# Reading a Rhodanese Surface: A Case Study in Helical Recognition

The surface covered by this binder is a strip of helix and neighbouring loops. Greasy side chains, Leu39, Ile68 and Ile72, run through it. Around them lie polar Asn64, Ser67, Ser71 and Thr75, and positive charge from Lys44, Arg61 and Arg65. It belongs to a Rhodanese domain protein from Brachyspira, of a family best known for sulfur-transfer chemistry. The binder is an 83-residue helical miniprotein.

All structures and binding changes here are a structure-prediction model's estimates, not measurements; whether any design really binds is unknown.

Target: MKKALDLMSKSTNLVLLDVRTPEEYMGGSAPNSINIDVLNTDFKSKIDLLDKNKEYIVYCRSGNRSSIASSIMATNGFLHVYNLQNISYVDFVNAILTNRK

Starting binder: SPLEDFLEVAIELRNEGVSREEFYQKMHNIAVALFEDGSGNFAGLSFDSPNLEEDLDRIYDVVQDLIDKNEDVSVEELMKRLQ

Structure prediction before any mutation:
């Protein structure tokens, strides 16, 4: 939690990457996040369009999908990927909302 | 571990009630993306081999059997069955 919030406060180059389904994303997501479903056939081609030098916080509901996504990103040239695996998605979103000011 | 994360996704998909074809497609997408360079081998499973379809079918069947028998549907139990 603290490291993720530190990254958000320090970096203007930070991307919040939601790797859940579009249905989950539309039902509620981290503010200013982008959605690329790791389970979809187009995941790899979509991340190839991203700037691999930016910093990423990758999250899903429970950490398993985001762990997989982080592994794929690491082997595809992404340099700064933080996996939100051991942090509650709900607690992370709430922490963002309380720190937006 | 990568294997534990992979199997947790398999359980999640079966709990959501996806079809065998959707399960296979989604798990296959992950396996190919994770092990594009042929480096993966989880408890005798090879995701870069011609047997990937058979391995995924085996995982599907074990998870379905655990659900059907109202048994513990967990990565730990699934790994025991796959060994």
């Amino acid at each position: 939690m603290k490291k993720a919030l530190d990254l958000m406060s320090k970096s203007t180059n930070l991307v919040l990457l939601d790797v859940r389904t579009p249905e989950e994303y539309m039902g509620g997501s981290a503010p200013n996040s982008i959605n690329i479903d790791v389970l979809n056939t187009d995941f790899k081609s979509k991340i190839d369009l991203l700037d691999k030098n930016k910093e990423y916080i990758v999250y899903c509901r429970s950490g398993n999908r985001s762990s997989i996504a982080s592994s794929i990103m690491a082997t595809n040239g992404f340099l700064h990927v933080y996996n939100l695996q051991n942090i509650s998605y709900v607690d992370f979103v709430n922490a963002i909302l309380t720190n937006r000011k | 571990s990568p294997l534990e994360d992979f199997l947790e996704v398999a359980i999640e998909l079966r709990n959501e009630g996806v079809s065998r074809e959707e399960f296979y497609q989604k798990m296959h997408n992950i396996a190919v993306a994770l092990f594009e360079d042929g480096s993966g081998n989880f408890a005798g499973l090879s995701f870069d081999s011609p047997n990937l379809e058979e391995d995924l079918d085996r995982i599907y069947d074990v998870v379905q059997d655990l659900i059907d028998k109202n048994e513990d549907v967990s990565v730990e139990e699934l790994m025991k069955r796959l060994q």

In the starting model, helix 1 of the binder set Asp5 and Glu8 near the target's Asn64. Helix 2 laid Lys26, Asn29, Ile30, Ala33 and Leu34 along the greasy strip, and Glu36 paired with Lys44. This design was the first reference. Each round altered two residues of the reference of the moment.

## 1. p.Glu12Asp and p.Lys26Ala

Glu12, on helix 1, lightly brushed the target's Ser62, Asn64 and Arg65. Lys26, on helix 2, lay against Leu39. Following these mutations, the binder was predicted to bind the target far more weakly, and the reference was kept. The model no longer placed the binder with confidence, so no new contacts could be read. Ala is much shorter than Lys and probably left Leu39 less covered, though the pair cannot be separated.

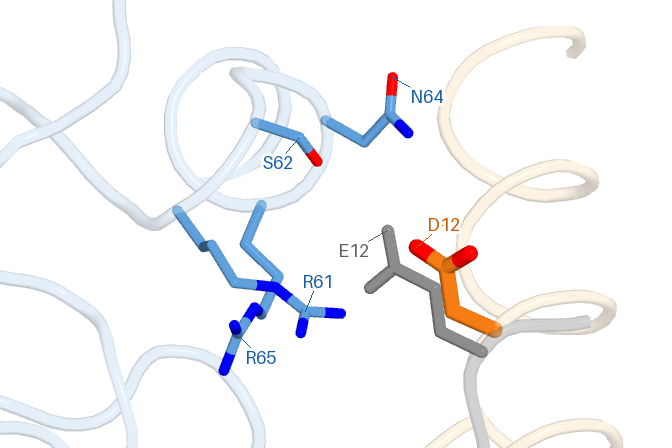
Close-up of p.Glu12Asp near the target's Arg61, Ser62, Asn64 and Arg65, with the old side chain gray, the new one orange and target residues blue. The close-ups each come from a single predicted structure, whose polar contacts are dashed; the text follows the consensus of the predictions, so the two can differ.

## 2. p.Asn29Tyr and p.Leu34Met

Both residues sit on helix 2. Asn29 hydrogen-bonded to the backbone of the target's Leu39 and touched Thr41; Leu34 rested on Ile68. As a result of the two mutations, affinity toward the target was predicted to be lost, by a plain margin, and the reference stood. The binder's placement became uncertain. Tyr is larger than Asn and lacks its amide, so the bond to Leu39 may have suffered; Met34 could also have contributed.

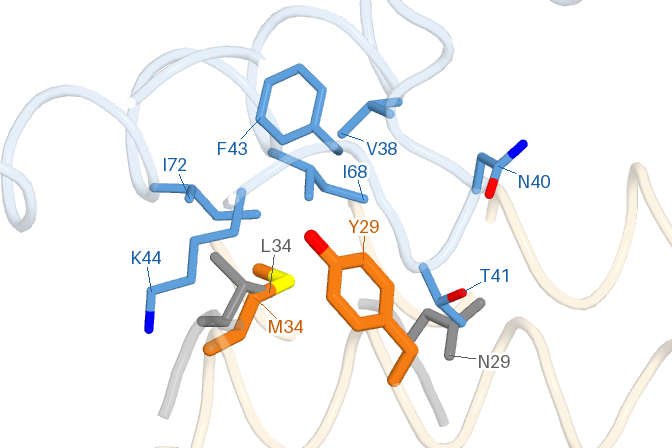
Close-up of p.Asn29Tyr and p.Leu34Met near the target's Val38, Asn40, Thr41, Phe43, Lys44, Ile68 and Ile72.

## 3. p.Val9Gln and p.Lys26Tyr

Val9, on helix 1, made slight contact with the target's Leu39, Asn64, Arg65 and Ile68, while Lys26 again covered Leu39. What happened to predicted binding with this pair was that it went sharply down; the reference did not change. No dependable interface remained to describe. Gln brings a polar group towards greasy Leu39 and Ile68, a plausible cost, but Tyr26 arrived with it.

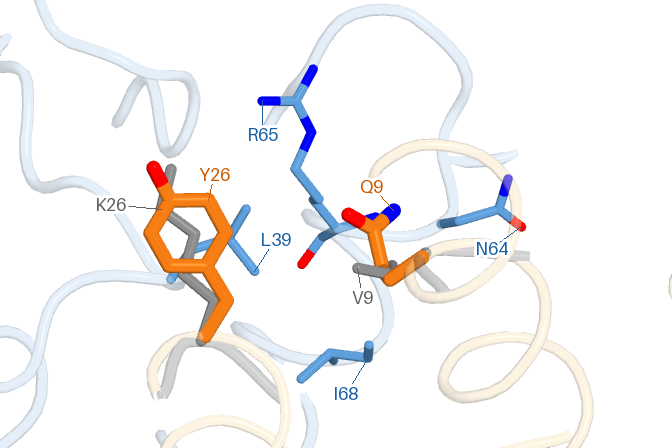
Close-up of p.Val9Gln and p.Lys26Tyr, the variant laid onto the earlier design's pose, near the target's Leu39, Asn64, Arg65 and Ile68.

## 4. p.Glu8Asn and p.Ile30Leu

Glu8, on helix 1, leaned on the target's Asn64. Ile30, on helix 2, covered Leu39 and Ile68. For this binder, the pair was computed to be binding-neutral, and the reference was retained without either mutation. Asn8 kept its contact with Asn64 and added a hydrogen bond; Leu30 touched the same two residues as Ile30. Ala33 lost its contact with Ile72. Leu and Ile are alike in size and greasiness, which probably made that exchange easy.

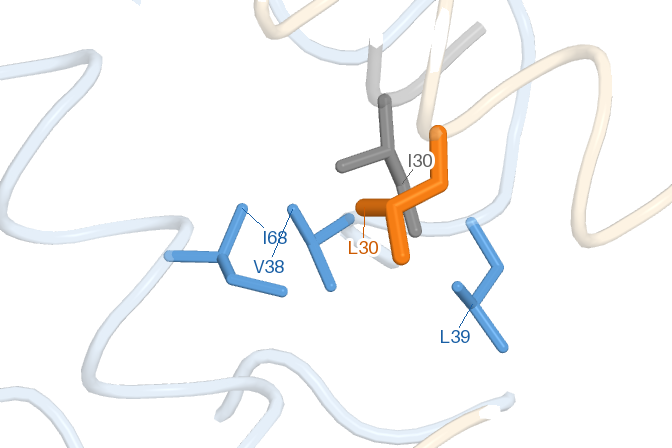
Close-up of p.Ile30Leu near the target's Val38, Leu39 and Ile68.

## 5. p.Leu34Phe and p.Glu36Ala

On helix 2, Leu34 rested on the target's Ile68 and Glu36 formed a salt bridge with Lys44. With both mutations present, the binder's hold on the target was expected to loosen greatly, so neither was adopted. The model gave no reliable arrangement for the new side chains. Phe is bulkier than Leu and may have fitted poorly against Ile68, although this round did not test it apart from Ala36.

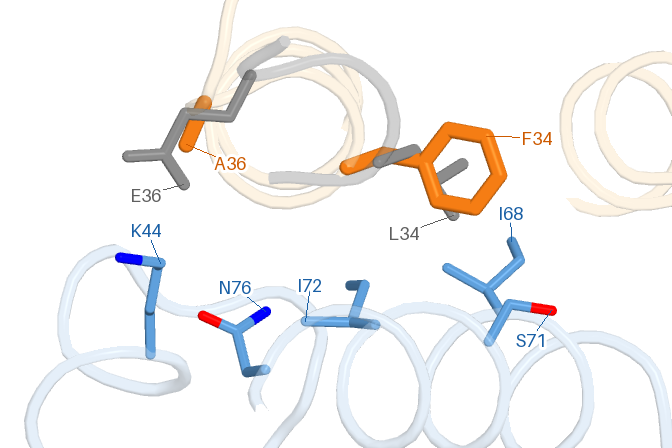
Close-up of p.Leu34Phe and p.Glu36Ala near the target's Lys44, Ile68, Ser71, Ile72 and Asn76.

## 6. p.Asp5Glu and p.Ala43Leu

Asp5, on helix 1, touched the target's Asn64 and Ile68 and hydrogen-bonded to Ser67. Ala43, in a loop, had no lasting contact with the target. With these mutations made, predicted binding was likely to be much poorer, and the reference remained in place. The binding arrangement was no longer clear. Glu carries the same charge as Asp on a longer side chain, so length may have mattered at position 5; the contacts do not reveal what Leu43 did.

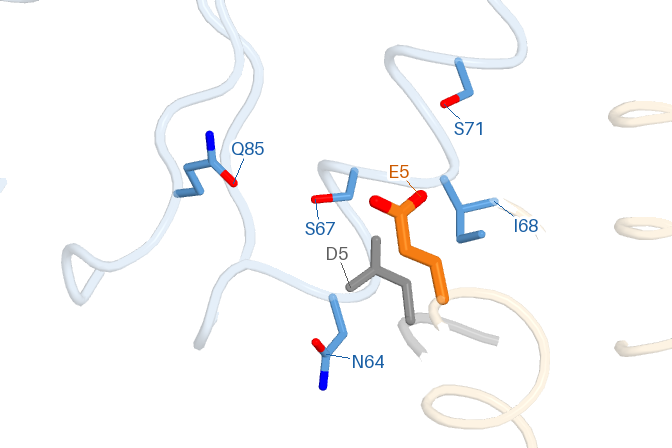
Close-up of p.Asp5Glu near the target's Asn64, Ser67, Ile68, Ser71 and Gln85.

## 7. p.Glu12Lys and p.Ile30Phe

Glu12 grazed the target's Ser62, Asn64 and Arg65 from helix 1, and Ile30 covered Leu39 and Ile68 from helix 2. Following this pair, the binder was modelled as binding the target far more weakly, and the reference was unchanged. Its position on the target could not be trusted. Lys12 puts positive charge near Arg65, where repulsion is likely, but bulky Phe30 may share the blame.

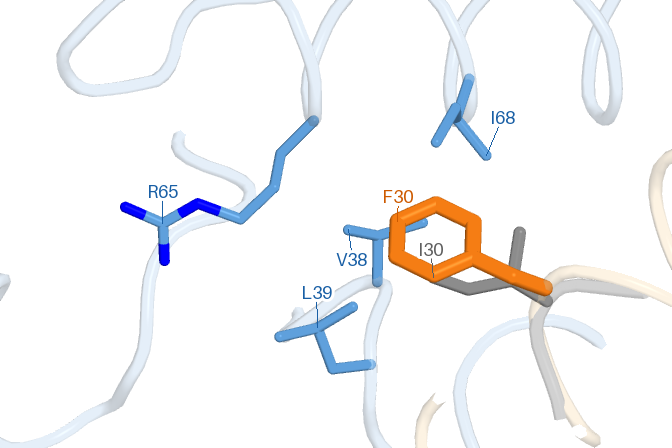
Close-up of p.Ile30Phe, the variant laid onto the earlier design's pose, near the target's Val38, Leu39, Arg65 and Ile68.

## 8. p.Ala33Val and p.Leu34Ile

These neighbours on helix 2 touched neighbouring parts of the target: Ala33 met Ile72, and Leu34 met Ile68. As a result of the two mutations, affinity was predicted to be lost by a large margin, and the reference held its place. The model could not settle the complex. Both new residues are greasy, so the earlier contacts do not explain the size of the drop. Ile's different shape at position 34 is one possibility.

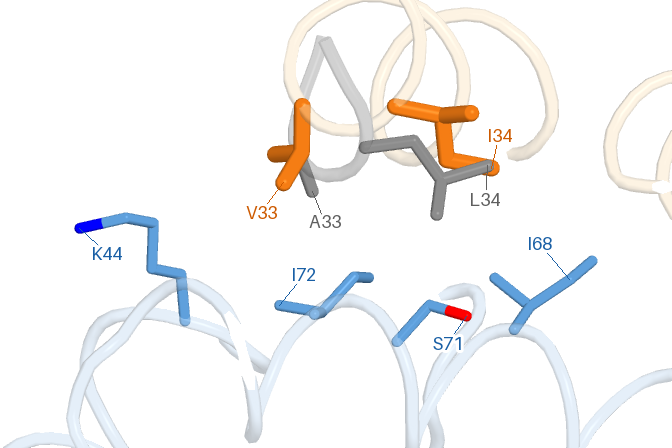
Close-up of p.Ala33Val and p.Leu34Ile near the target's Lys44, Ile68, Ser71 and Ile72.

## 9. p.Glu16Asp and p.Ser49Pro

Glu16, on helix 1, and Ser49, on helix 3, had no lasting contact with the target. What happened to predicted binding with this pair was that it went up, plainly, and the reference now carried Asp16 and Pro49. Asp16 formed a salt bridge with Arg61, and Glu12 gained both contact and a salt bridge with the same arginine. Val9 now touched Arg65. Pro49 stayed clear of the target. The added pairing of opposite charges probably helped, though Pro49's share is unknown.

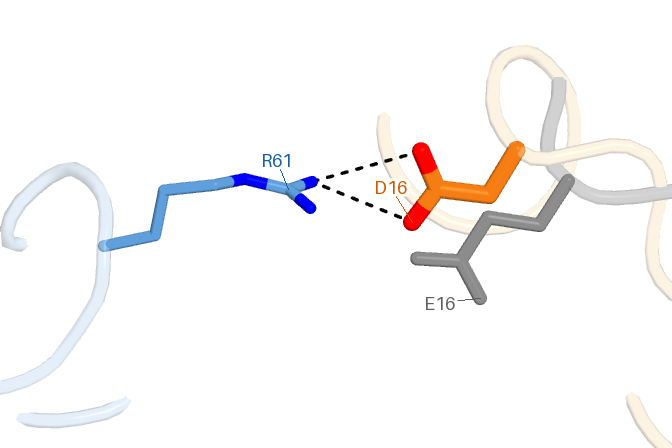
Close-up of p.Glu16Asp near the target's Arg61.

## 10. p.Glu36Gln and p.Asp37Glu

Near the end of helix 2, Glu36 held a salt bridge with the target's Lys44, and Asp37 touched and hydrogen-bonded to Thr75. For this binder, the pair was predicted to be binding-neutral, and the reference stayed without it. Gln36 made no lasting contact, whereas Glu37 kept both interactions with Thr75. The Glu36 salt bridge was perhaps worth little, unless Glu37 offset its loss.

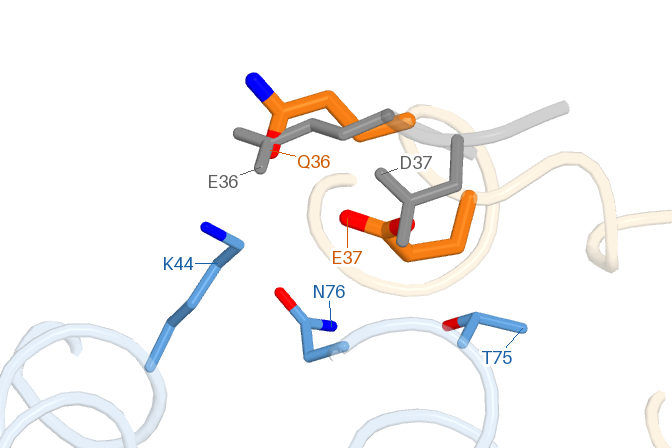
Close-up of p.Glu36Gln and p.Asp37Glu near the target's Lys44, Thr75 and Asn76.

## 11. p.Val9Leu and p.Asp37Ser

Val9 now lay against the target's Asn64, Arg65 and Ile68, and Asp37 touched and hydrogen-bonded to Thr75. With the two mutations present, the binder's hold on the target was predicted to loosen greatly; the reference was not replaced. No settled interface emerged. Leu is larger than Val and may have been too big for this spot, but the loss of Asp37's charge came at the same time.

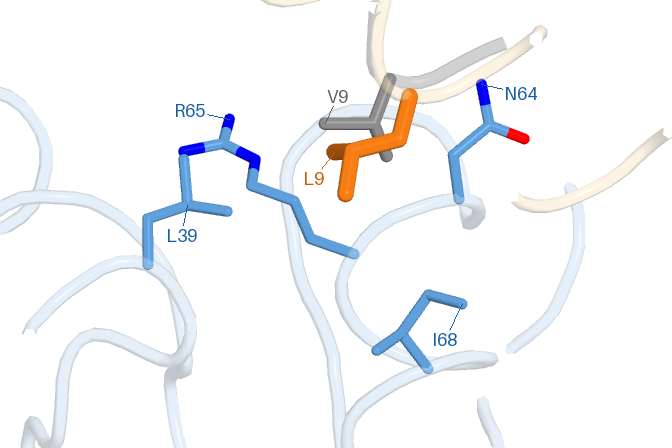
Close-up of p.Val9Leu near the target's Leu39, Asn64, Arg65 and Ile68.

## 12. p.Leu13Ala and p.Leu34Val

Leu13, on helix 1, only grazed the target's Leu39. Leu34, on helix 2, covered Ile68 and Ile72. With this pair made, binding was likely to be much poorer by prediction, and the reference carried on unaltered. Confidence in the binder's placement was gone. Both new side chains are smaller than Leu, so less greasy surface was probably available to bury; which position mattered more is unresolved.

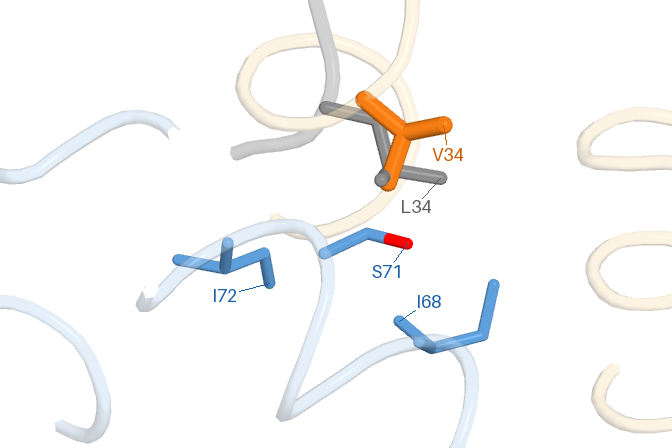
Close-up of p.Leu34Val near the target's Ile68, Ser71 and Ile72.

## 13. p.Pro2Met and p.Ala33Ile

Pro2, at the start of helix 1, had no lasting contact with the target, while Ala33 touched Ile72. Following these mutations, the binder was predicted to bind the target more strongly, by a plain margin, and both entered the reference. Met2 reached Ser67, Ile68 and Ser71. Ile33 kept its hold on Ile72, and Val9 gained contact with Leu39, while Glu36 lost its salt bridge with Lys44. The larger greasy side chains probably buried more surface, though the two were not tested apart.

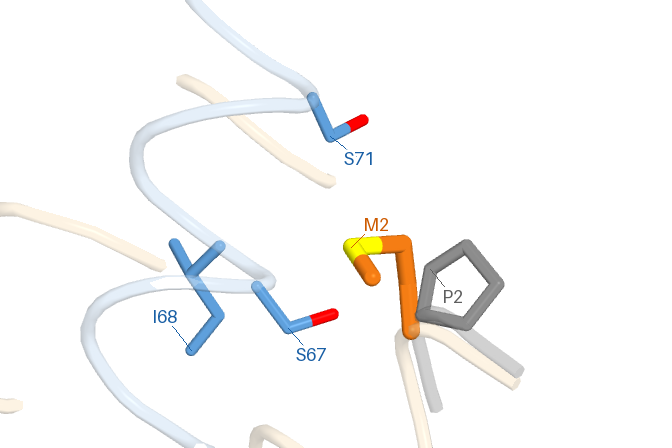
Close-up of p.Pro2Met near the target's Ser67, Ile68 and Ser71.

## 14. p.Phe6Asp and p.Glu12Gln

Phe6, on helix 1, lightly touched the target's Ile68. Glu12, further along, lay against Arg61 and formed salt bridges with Arg61 and Arg65. As a result of this pair, affinity was computed to be lost by a large margin, and the reference was left alone. The contacts could no longer be assigned. Gln is close to Glu in size but uncharged, so it cannot form those salt bridges; Asp6 may have added its own penalty beside Ile68.

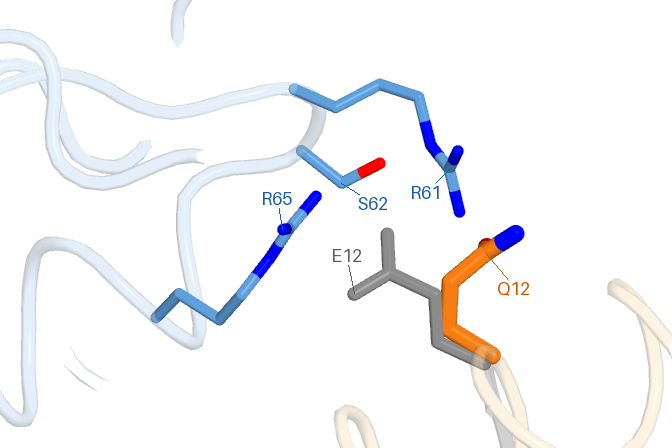
Close-up of p.Glu12Gln, the variant laid onto the earlier design's pose, near the target's Arg61, Ser62 and Arg65.

## 15. p.Met2Phe and p.Glu8Lys

On helix 1, Met2 covered the target's Ser67, Ile68 and Ser71, and Glu8 leaned on Asn64. What happened to predicted binding with these mutations was that it went down, plainly, and the reference kept Met2 and Glu8. Phe2 touched only Ser71, while Lys8 still met Asn64. Glu12 gained a hydrogen bond to Ser62, but Asp5 lost one to Asn64. Rigid, aromatic Phe probably suited the spot by Ile68 less well than flexible Met.

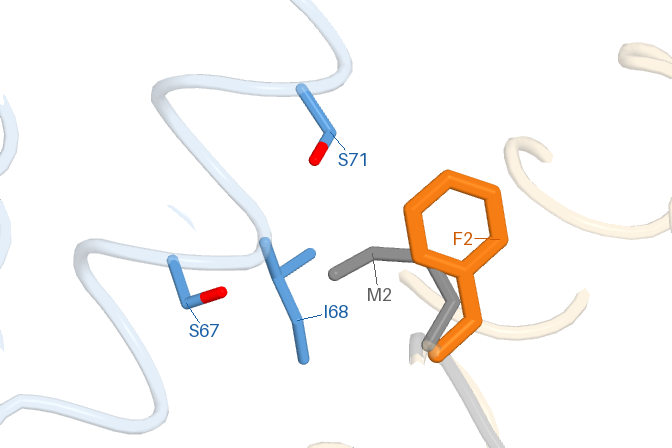
Close-up of p.Met2Phe near the target's Ser67, Ile68 and Ser71.

## 16. p.Arg14Met and p.Ser39Leu

Arg14, on helix 1, and Ser39, in the loop after helix 2, had no lasting contact with the target. For this binder, the pair was predicted to help binding, by a plain margin, and the reference took up both. The binder's new Leu39 covered the target's Ser71, Ile72 and Thr75; Met14 touched nothing there. Glu12 gained a hydrogen bond to Ser62, Ile33 a contact with Lys44, and Asp37 a salt bridge with Lys44, while Met2 let go of Ser71. Greasy cover from Leu39 is a likely contributor, but Met14 was not isolated.

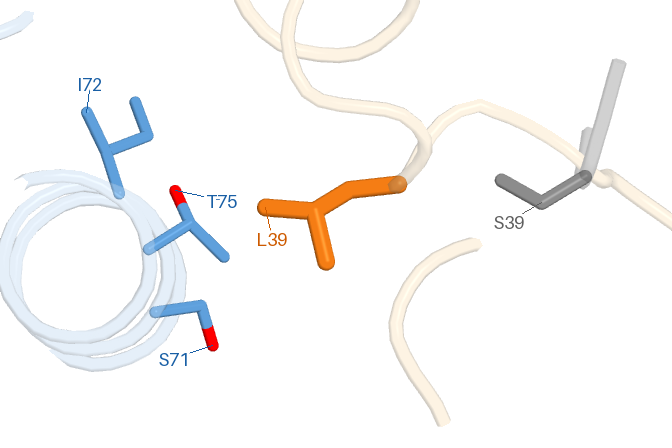
Close-up of p.Ser39Leu, the old binder laid onto the new pose, near the target's Ser71, Ile72 and Thr75.

## 17. p.Val9Asp and p.Glu12Asn

Val9 touched the target's Leu39, Asn64 and Arg65. Glu12 lay against Arg61, formed salt bridges with Arg61 and Arg65, and hydrogen-bonded to Ser62. With both mutations present, the binder's hold on the target was expected to loosen greatly, and the reference survived intact. The model offered no firm interface. Asn is shorter than Glu and uncharged, so the arginines probably lost their partner, while Asp9 placed a charge near greasy Leu39.

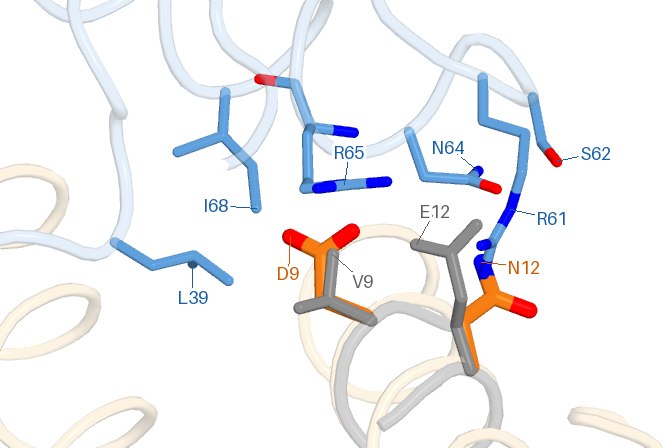
Close-up of p.Val9Asp and p.Glu12Asn, the variant laid onto the earlier design's pose, near the target's Leu39, Arg61, Ser62, Asn64, Arg65 and Ile68.

## 18. p.Asp16Lys and p.Ile33Ala

Asp16 held a salt bridge with the target's Arg61, and Ile33 lay against Lys44 and Ile72. With these mutations made, predicted binding was likely to be poorer, by a plain margin, and the reference did not move. Lys16 paired with the target's Glu24 but sat near the like charge of Arg65. Ala33 kept only a hydrogen bond from its backbone to Lys44. Asp5 gained contact with Asn64 and Asp37 with Thr75, while Glu12 lost its contact with Arg61 and its bond to Ser62. Reversing the charge at position 16 probably hurt, alongside the smaller side chain at 33.

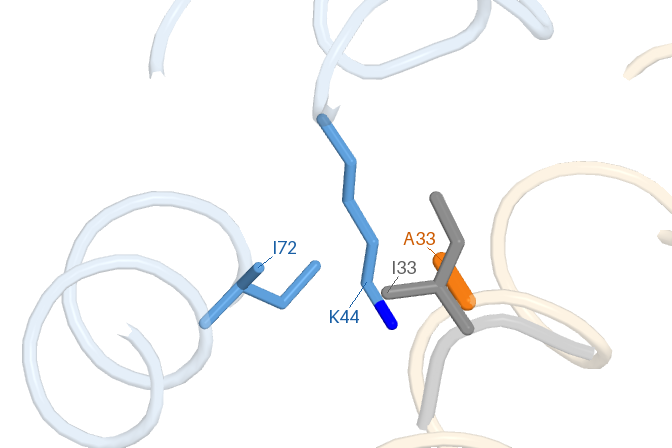
Close-up of p.Ile33Ala near the target's Lys44 and Ile72.

## 19. p.Glu12Leu and p.Lys26Phe

Glu12 still joined Arg61, Arg65 and Ser62, and Lys26 covered the target's Leu39. Following this pair, the binder was predicted to bind the target far more weakly, and the reference was retained. No trustworthy set of contacts came back. Leu cannot pair with the arginines' charge, a likely loss, though Phe26 may have contributed.

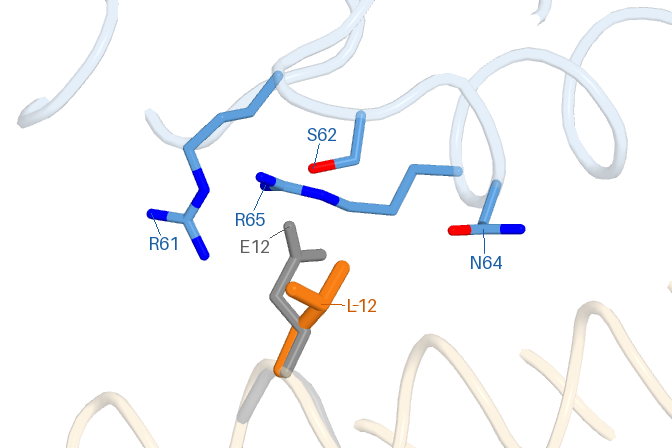
Close-up of p.Glu12Leu, the variant laid onto the earlier design's pose, near the target's Arg61, Ser62, Asn64 and Arg65.

## The design that remained

The best design overall was the reference set in round 16, carrying Met2, Met14, Asp16, Ile33, Leu39 and Pro49. It was predicted to bind far more strongly than the starting design.

Final binder: SMLEDFLEVAIELMNDGVSREEFYQKMHNIAVILFEDGLGNFAGLSFDPPNLEEDLDRIYDVVQDLIDKNEDVSVEELMKRLQ

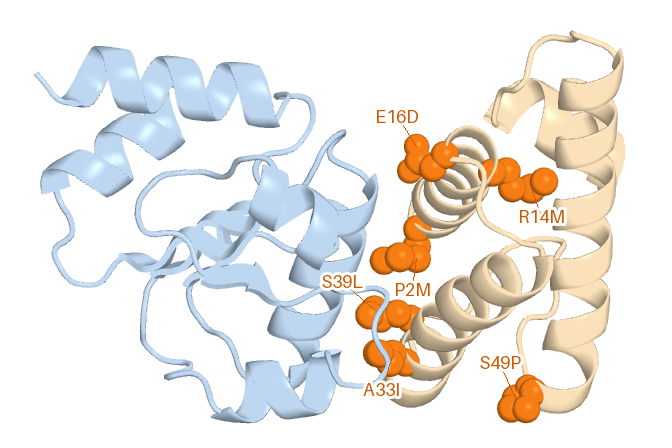
The whole final complex, with the target pale blue, the binder pale orange and the side chains that differ from the start shown as orange spheres.

## What this target wants from a binder

The predictions favor acids on helix 1 facing the target's arginines. Glu12 was the clearest case: Asp, Lys, Gln, Asn and Leu all accompanied large predicted losses, which suggests a need for both length and negative charge, though every one came with a partner mutation. Asp16 appeared in a gain and Lys16 in a loss. Asp5 is best kept, since even Glu coincided with a large drop.

The greasy strip favors a close fit. Leu34 had no successful substitute among Met, Phe, Ile and Val. At position 9, Val outlasted Gln, Leu and Asp. Position 30 accepted Leu, whereas Phe came with a steep loss. Ile33, Met2 and the binder's Leu39 arrived in gains, each alongside another mutation; Phe2 and Ala33 appeared in losses. Val33 did too, but beside a change at Leu34.

Lys26 and Asn29, which both address the target's Leu39, are also safest unchanged. Position 8 looks more forgiving, with Asn tolerated and Lys in doubt. Glu36 seems dispensable, and Asp37 could become Glu, though Ser37 appeared in a large loss.

What to avoid, on these predictions, is positive charge near Arg61 and Arg65, polar or charged groups against the greasy strip, and aromatic bulk where a compact side chain already fits.